Researcher: Which surface of the target, a DinI family protein, does this nanobody cover?

Modeller: A patch where a helix meets neighbouring loops and strands, with hydrophobic side chains bordered by charged ones. All the structures and binding outcomes we discuss are computed, not measured.

Researcher: The target sequence is: MKIELAIDRMKKLPDGAIPELESELLKRLSKQFDNCQLTIKRASNDGLSVFGGDKNEVEQILQETWESADEWFY

The starting nanobody is: QVQLQESGGGLVQAGGSLRLSCAASGSISSFDILGWYRQAPGKQRELVAHSYSARRTTYADSVKGRFTISRDNAKNTVYLQMNSLKPEDTAVYYCNAEPLLWKSPTENYWGQGTQVTVSS

Structure prediction before any mutation:
Amino acid sequence: MKIELAIDRMKKLPDGAIPELESELLKRLSKQFDNCQLTIKRASNDGLSVFGGDKNEVEQILQETWESADEWFY
Amino acid sequence: QVQLQESGGGLVQAGGSLRLSCAASGSISSFDILGWYRQAPGKQRELVAHSYSARRTTYADSVKGRFTISRDNAKNTVYLQMNSLKPEDTAVYYCNAEPLLWKSPTENYWGQGTQVTVSS
Repeated sequence: MKIELAIDRMKKLPDGAIPELESELLKRLSKQFDNCQLTIKRASNDGLSVFGGDKNEVEQILQETWESADEWFY
Repeated sequence: QVQLQESGGGLVQAGGSLRLSCAASGSISSFDILGWYRQAPGKQRELVAHSYSARRTTYADSVKGRFTISRDNAKNTVYLQMNSLKPEDTAVYYCNAEPLLWKSPTENYWGQGTQVTVSS
């Protein structure tokens, strides 16, 4: 499964946010899916592309990750 | 749809303190970035502080060390503690909620603003 997540470059993020999000998302994705590859990039628009898997399941994991940000984003 | 309502503004002497509150009518867990902005007369709206989680926050250089943003997800409320206020802090302060994730169709939500006036 390959996952490409784009975050709008106009959104302000604290330093180190992308690697921290990438690490946490890979951890959660690997619990449900085998052989996950994740790329997070800043782009002109937000976006999600999922290859070889169910986009809705990935979207739910993304939402749960941010809803629990107090557990991992410090 | 989320509505944001600021409170706690007012008139204060320089060196004083105020605490602003922003109550959300819907769940703020759908929004990953909560913030405070301010706009002085004749100036553009500027960022004061962002909260990405209870422990991850950022501040404008002009307010670092004096202002603290915090959130209480159970009460759907965001706070801005403002200490050591200066006349330059005089502005209308706006609460903002923004989704971080692309999939949310939710736009940025803004409160109506609360006036903070620092005298002397």

Numbering is sequential along each chain, with no antibody scheme. Each replacement is made in the incumbent, the best binder so far. What about Y52F? The binder's Tyr52, in CDR2, lies against target Lys12, Leu13, Pro14 and Phe73 and hydrogen-bonds to the Lys12 backbone.

Modeller: It is predicted to impair binding, and the mutant has no reliable placement. Phenylalanine lacks only the hydroxyl, so that hydrogen bond may matter in the starting arrangement.

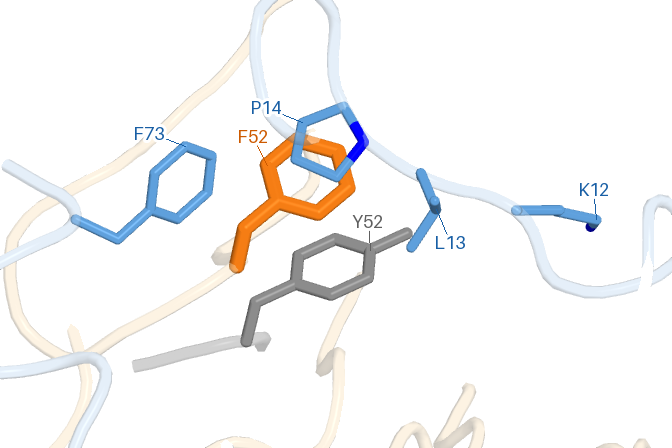
Y52F beside target Lys12, Leu13, Pro14 and Phe73, with the old side chain gray, the new one orange and target residues blue. Throughout, dashed lines are the polar contacts of just the one model drawn; a bond that most other predictions lack is treated as absent in the text.

Researcher: And L101Y in CDR3? Leu101 rests on the target's helical Leu62 and Trp66.

Modeller: This mutant comes out behind in the prediction, with its position uncertain. A larger, polar-tipped ring may fit that hydrophobic spot poorly.

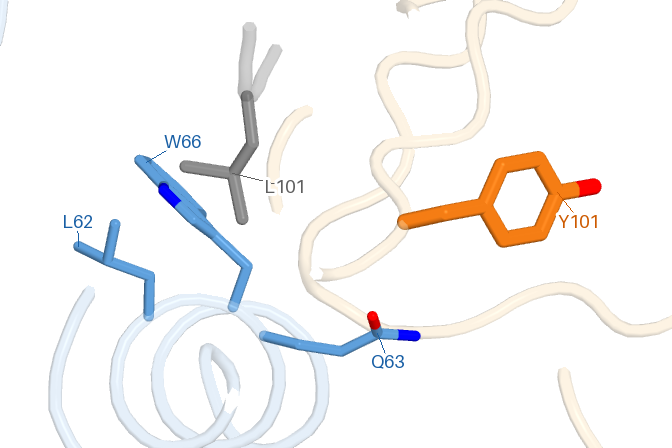
L101Y laid onto the earlier pose, near target Leu62, Gln63 and Trp66.

Researcher: I33S/Y52M? Ile33, in CDR1, grazes target Lys12, while Tyr52 holds that lysine's backbone and the nearby loop residues.

Modeller: The pair is predicted to diminish binding, and no convincing complex emerges. Losing the tyrosine hydroxyl could contribute again, but the two effects cannot be separated.

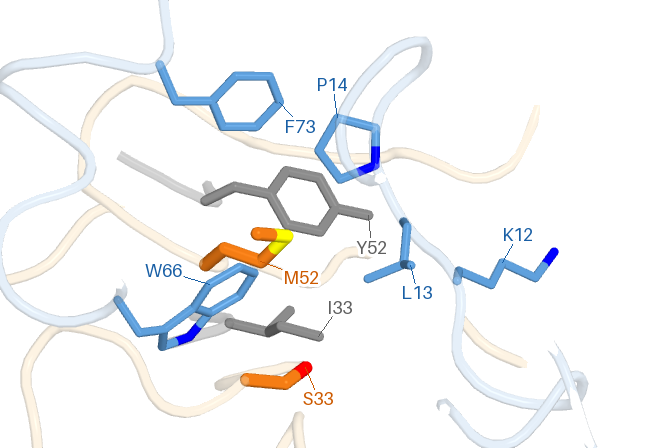
I33S/Y52M with target Lys12, Leu13, Pro14, Trp66 and Phe73.

Researcher: What does S53D do? Ser53, in CDR2, touches target Ala69 and hydrogen-bonds to the Phe73 backbone.

Modeller: It is predicted to impair binding, leaving the pose unresolved. Aspartate cannot donate a hydrogen bond as serine does, and target Asp70 might repel it.

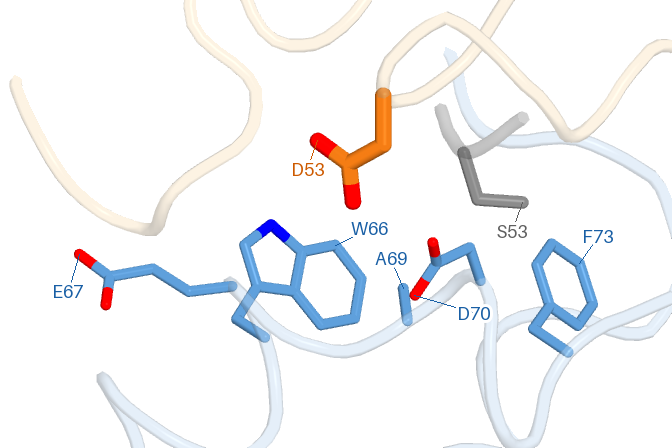
S53D with target Ala69, Asp70 and Phe73.

Researcher: W102H? Trp102, in CDR3, spans target Leu5, Asp46, Gly47, Leu48, Glu59 and Leu62.

Modeller: Predicted binding is about the same, so the starting design stays. Histidine keeps only the Asp46 contact, while the binder's Glu98 gains one with target Lys11. The contacts do not explain why losing so much costs so little.

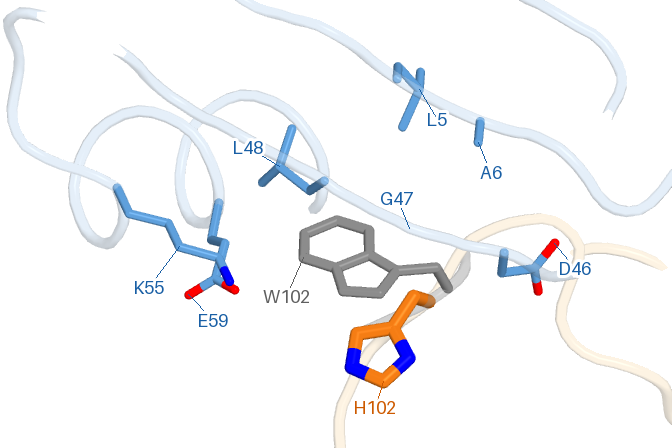
W102H with target Leu5, Asp46, Gly47, Leu48 and Glu59.

Researcher: Y52T/A54N? Tyr52 lies along the target's Lys12 loop, and the Ala54 backbone hydrogen-bonds to target Asp70.

Modeller: The mutant comes out behind in the prediction and has no dependable pose. Threonine is probably too short to bridge as tyrosine does, though asparagine may share the blame.

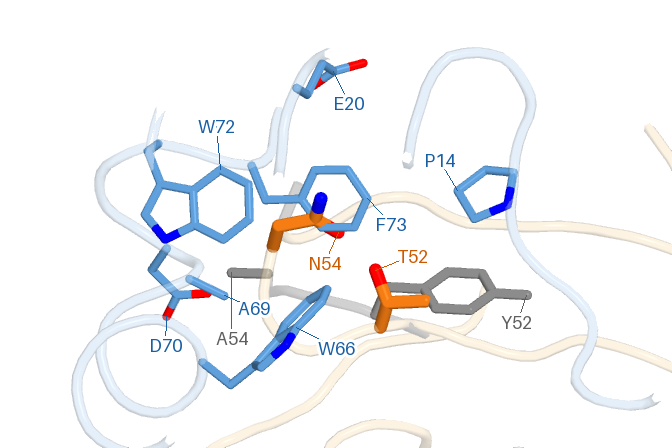
Y52T/A54N laid onto the earlier pose, near target Pro14, Asp70 and Phe73.

Researcher: How about S53V, at the serine contacting target Ala69 and the Phe73 backbone?

Modeller: Valine is predicted to diminish binding, again without a clear placement. Both it and aspartate are bulkier than serine and lack its hydroxyl, suggesting that a small hydrogen-bond donor suits this arrangement.

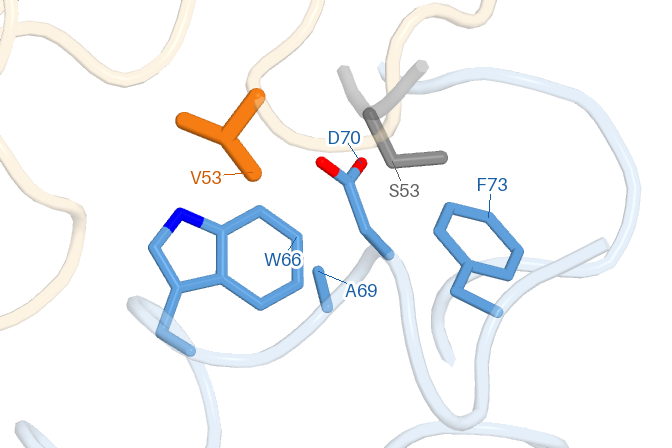
S53V with target Trp66, Ala69, Asp70 and Phe73.

Researcher: P99K in CDR3? The Pro99 backbone hydrogen-bonds to target Lys11.

Modeller: It is predicted to improve binding and becomes the incumbent. Lys99 has no persistent target contact, but the binder's Tyr37 now hydrogen-bonds to target Lys12, and Trp102 to target Glu59. Binder Ser53 loses its backbone bond, and binder Lys103 approaches the like charge of target Lys55. Removing the rigid proline may let CDR3 settle differently.

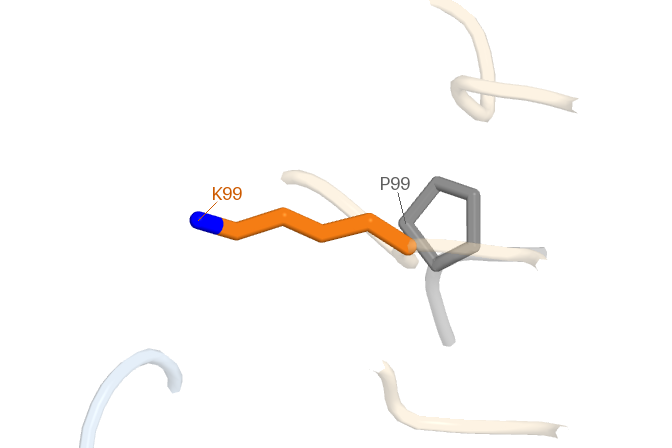
P99K with the old binder laid onto the new pose and no target residue near enough to draw.

Researcher: S30G/R56Y? Ser30, in CDR1, has no lasting contact. Arg56, in CDR2, forms a salt bridge with target Glu20, bonds to the Asp15 backbone and touches Phe73.

Modeller: Together they are predicted to boost binding, and both are kept. The Gly30 backbone hydrogen-bonds to target Glu67 and Asp70, while Tyr56 lies against Pro14 and Asp15, hydrogen-bonding to the latter. The binder's Phe31 gains target Leu13, Trp66 and Ala69, although Tyr37, Glu98 and Leu100 lose contacts. Glycine may let CDR1 approach the helix, but neither replacement can take sole credit.

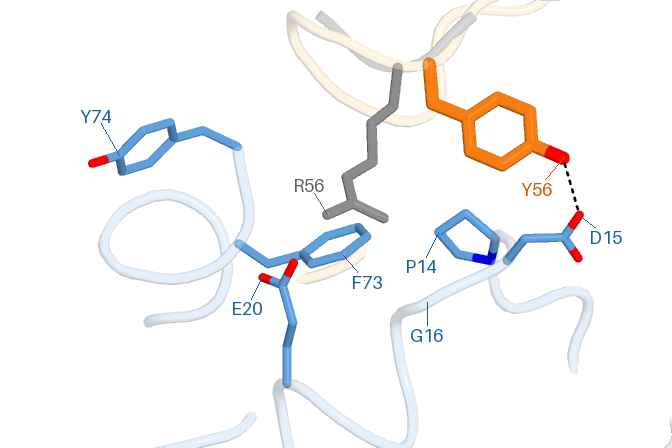
R56Y with target Pro14, Asp15, Glu20 and Phe73.

Researcher: S29T/W102M? Ser29 brushes target Glu67 and Asp70. Trp102 now contacts Leu5, Asp46, Gly47, Leu62, Gln63 and Trp66 and hydrogen-bonds to Glu59.

Modeller: This mutant comes out far behind in the prediction, with no trustworthy pose. Losing the broad indole ring is a plausible cause, but histidine was tolerated in the starting design, and Thr29 may contribute.

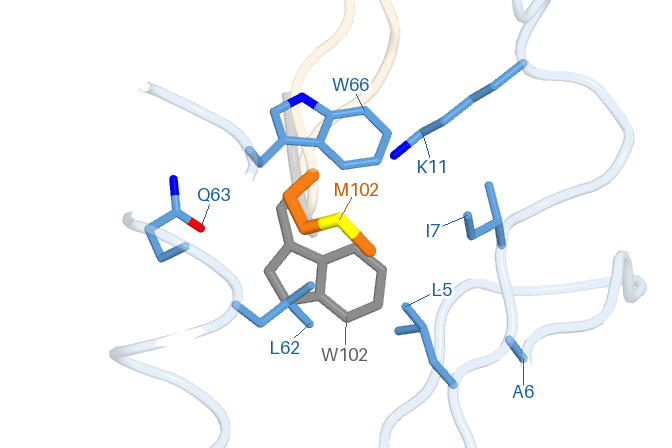
W102M with target Leu5, Leu62, Gln63 and Trp66.

Researcher: Y52S/R55P? Tyr52 now touches only target Pro14. Arg55, in CDR2, pairs with target Glu20, rests on Tyr74 and bonds to its backbone.

Modeller: They are predicted to impair binding severely, and the placement is uncertain. Proline cannot make the salt bridge and may distort the loop, while serine offers little hydrophobic surface. Either could matter.

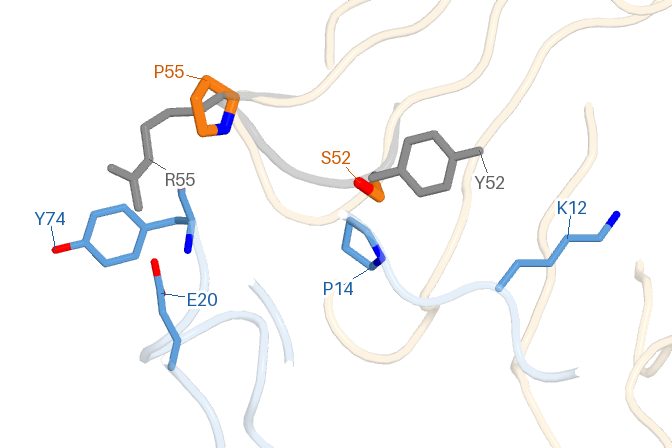
Y52S/R55P laid onto the earlier pose, near target Pro14, Glu20 and Tyr74.

Researcher: F31I? Phe31 sits among target Leu13, Trp66, Ala69, Trp72 and Phe73.

Modeller: The prediction is essentially level, so phenylalanine stays. Isoleucine retains Leu13, Trp66 and Phe73, though the binder's Gly30 and Ser104 lose backbone bonds to target Asp70 and Lys11, respectively. Hydrophobic bulk seems to matter more here than aromaticity.

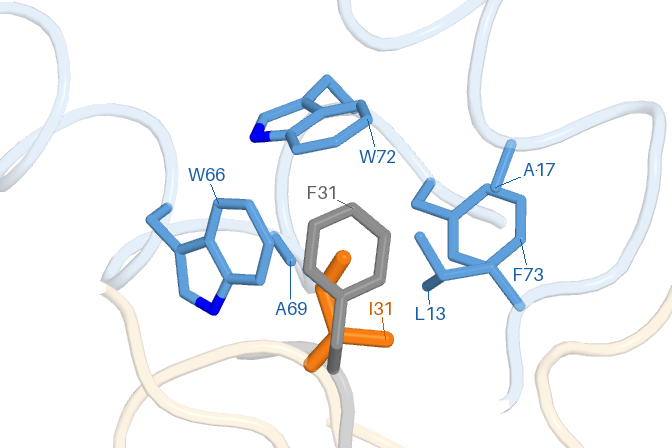
F31I with target Leu13, Trp66, Ala69, Trp72 and Phe73.

Researcher: Y56M/T106E? Tyr56 covers target Pro14 and hydrogen-bonds to Asp15, and Thr106, in CDR3, just reaches target Lys11.

Modeller: The pair is predicted to diminish binding sharply, with no settled pose. Methionine lacks the ring and hydroxyl used at that target loop, although the glutamate's part is unknown.

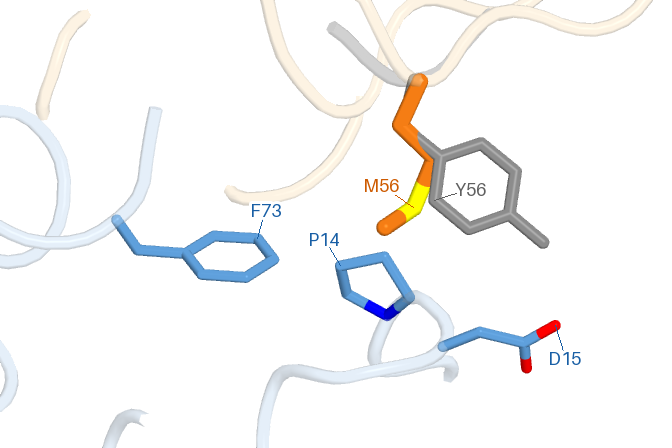
Y56M laid onto the earlier pose, near target Pro14, Asp15 and Phe73.

Researcher: And Y52L, with Tyr52 resting on target Pro14?

Modeller: Leucine comes out ahead in the prediction and joins the incumbent. It contacts both Pro14 and Phe73. The binder's Tyr56 gains a bond to the target's Gly16 backbone, and Glu98 regains target Lys12. Tyrosine's original hydrogen bond is already gone in this background, so a compact hydrophobic side chain may now fit better.

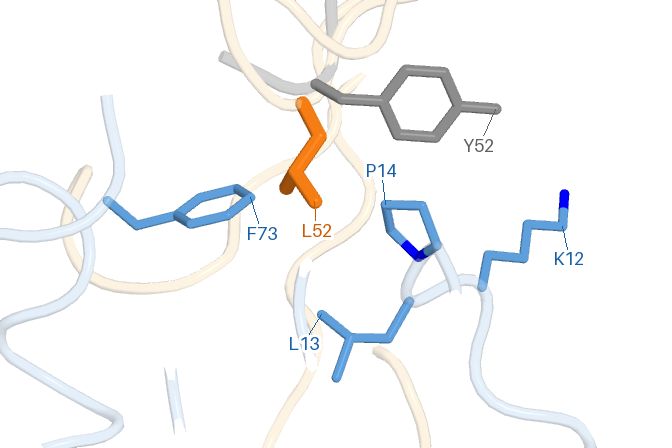
Y52L with target Lys12, Leu13, Pro14 and Phe73.

Researcher: T58E? Thr58, in CDR2, currently makes no consistent target contact.

Modeller: It is predicted to impair binding greatly. Glutamate makes no stable contact either, yet binder Ser53 loses target Phe73 and binder Tyr56 loses target Gly16. The effect looks indirect, and the contacts do not reveal its cause.

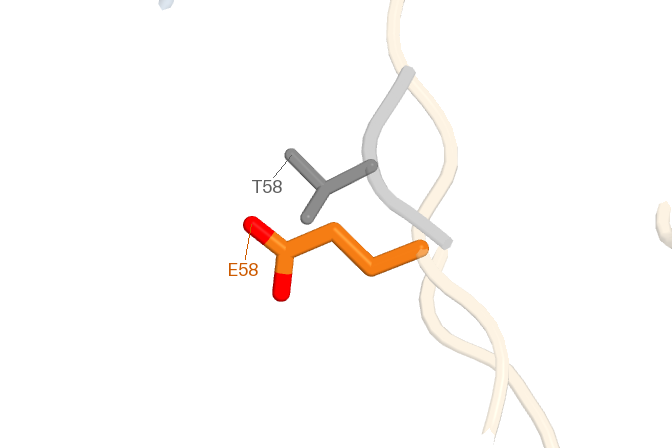
T58E, with no target residue near enough to draw.

Researcher: D32V/K103G? Asp32, in CDR1, has no regular partner now. Lys103, in CDR3, touches target Asp46, bonds to it through the backbone and pairs with Glu59, close to target Lys55.

Modeller: This mutant is predicted to improve binding, and both replacements carry forward. Val32 stays unengaged, and Gly103 keeps the backbone bond. The binder's Trp102 exchanges its hydrogen bond to target Glu59 for packing, adds Leu48 and bonds to the Ala6 backbone, while Tyr56 loses its Gly16 bond. Relief of repulsion from Lys55, or more room for tryptophan, may outweigh the lost salt bridge, but valine could also contribute.

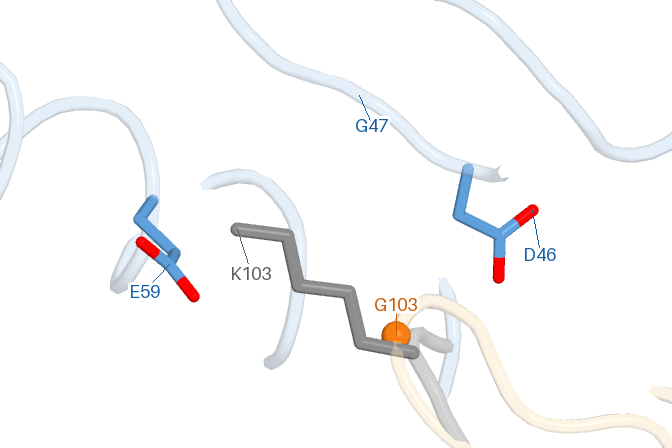
K103G with target Asp46, Gly47 and Glu59.

Researcher: S104E/E107L in CDR3? The Ser104 backbone bonds to target Lys11, and Glu107 has no sustained contact.

Modeller: Predicted binding hardly changes, and the incumbent stands. Glu104 keeps the bond, presumably because it needs only backbone atoms, and Leu107 finds no partner. A new salt bridge between binder Lys99 and target Glu67 brings no evident benefit.

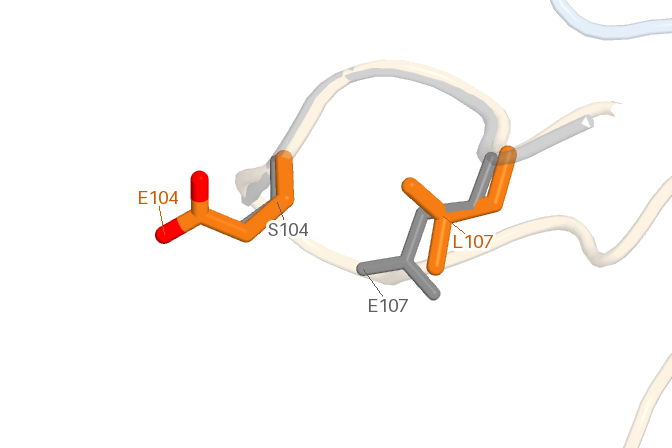
S104E/E107L, with no target residue near enough to draw.

Researcher: S29Q/E98I? Ser29 hydrogen-bonds to the target's Glu67 backbone, and Glu98, in CDR3, forms a salt bridge with target Lys12.

Modeller: The two designs are about even in the prediction, so neither replacement is kept. Gln29 only skims Glu67 and Asp70, and Ile98 has no lasting contact. Those polar links appear dispensable, perhaps because water competes for them.

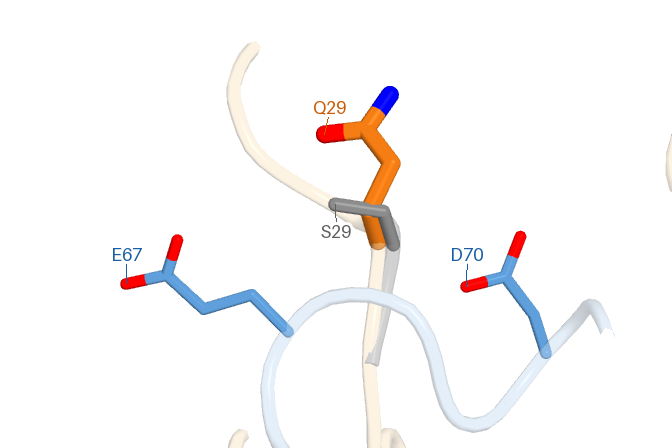
S29Q with target Glu67 and Asp70.

Researcher: Which design is best overall?

Modeller: The one carrying S30G/D32V/Y52L/R56Y/P99K/K103G. It comes out far ahead of the start in the prediction, with a confidently modelled interface.

Its sequence is: QVQLQESGGGLVQAGGSLRLSCAASGSISGFVILGWYRQAPGKQRELVAHSLSARYTTYADSVKGRFTISRDNAKNTVYLQMNSLKPEDTAVYYCNAEKLLWGSPTENYWGQGTQVTVSS

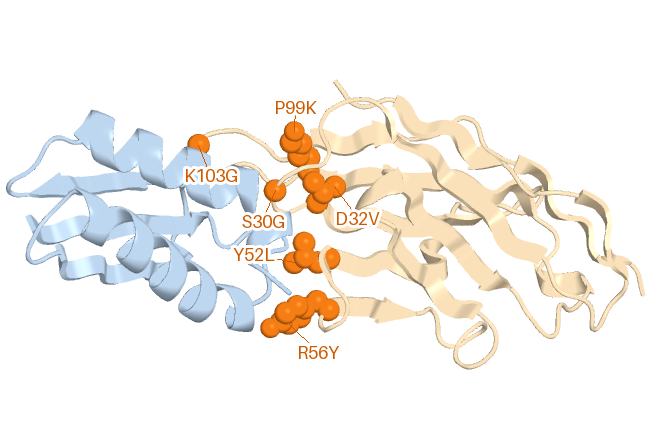
The whole final complex, with the target pale blue, the binder pale orange and side chains differing from the start as orange spheres.

Researcher: So what does this target want from a binder?

Modeller: The predictions favor hydrophobic side chains at binder position 31, against target Leu13, Trp66 and Phe73, and at 52, where leucine meets Pro14 and Phe73. They favor keeping Tyr56 over target Pro14, Arg55 beside Glu20 and a small serine at 53. The binder's Trp102 makes the broadest contact, between the target's strands and helix, although histidine is tolerated in the starting design. Glycines at 30 and 103 bond through their backbones and, like Tyr56, arrive with partner replacements, so their individual worth is uncertain. A non-proline residue, lysine, is favored at 99.

The predictions argue against glutamate at 58 and, in the starting background, against tyrosine at 101, aspartate or valine at 53, and removing the Tyr52 hydroxyl. Position 52 shows why such preferences need rechecking once the surrounding contacts shift.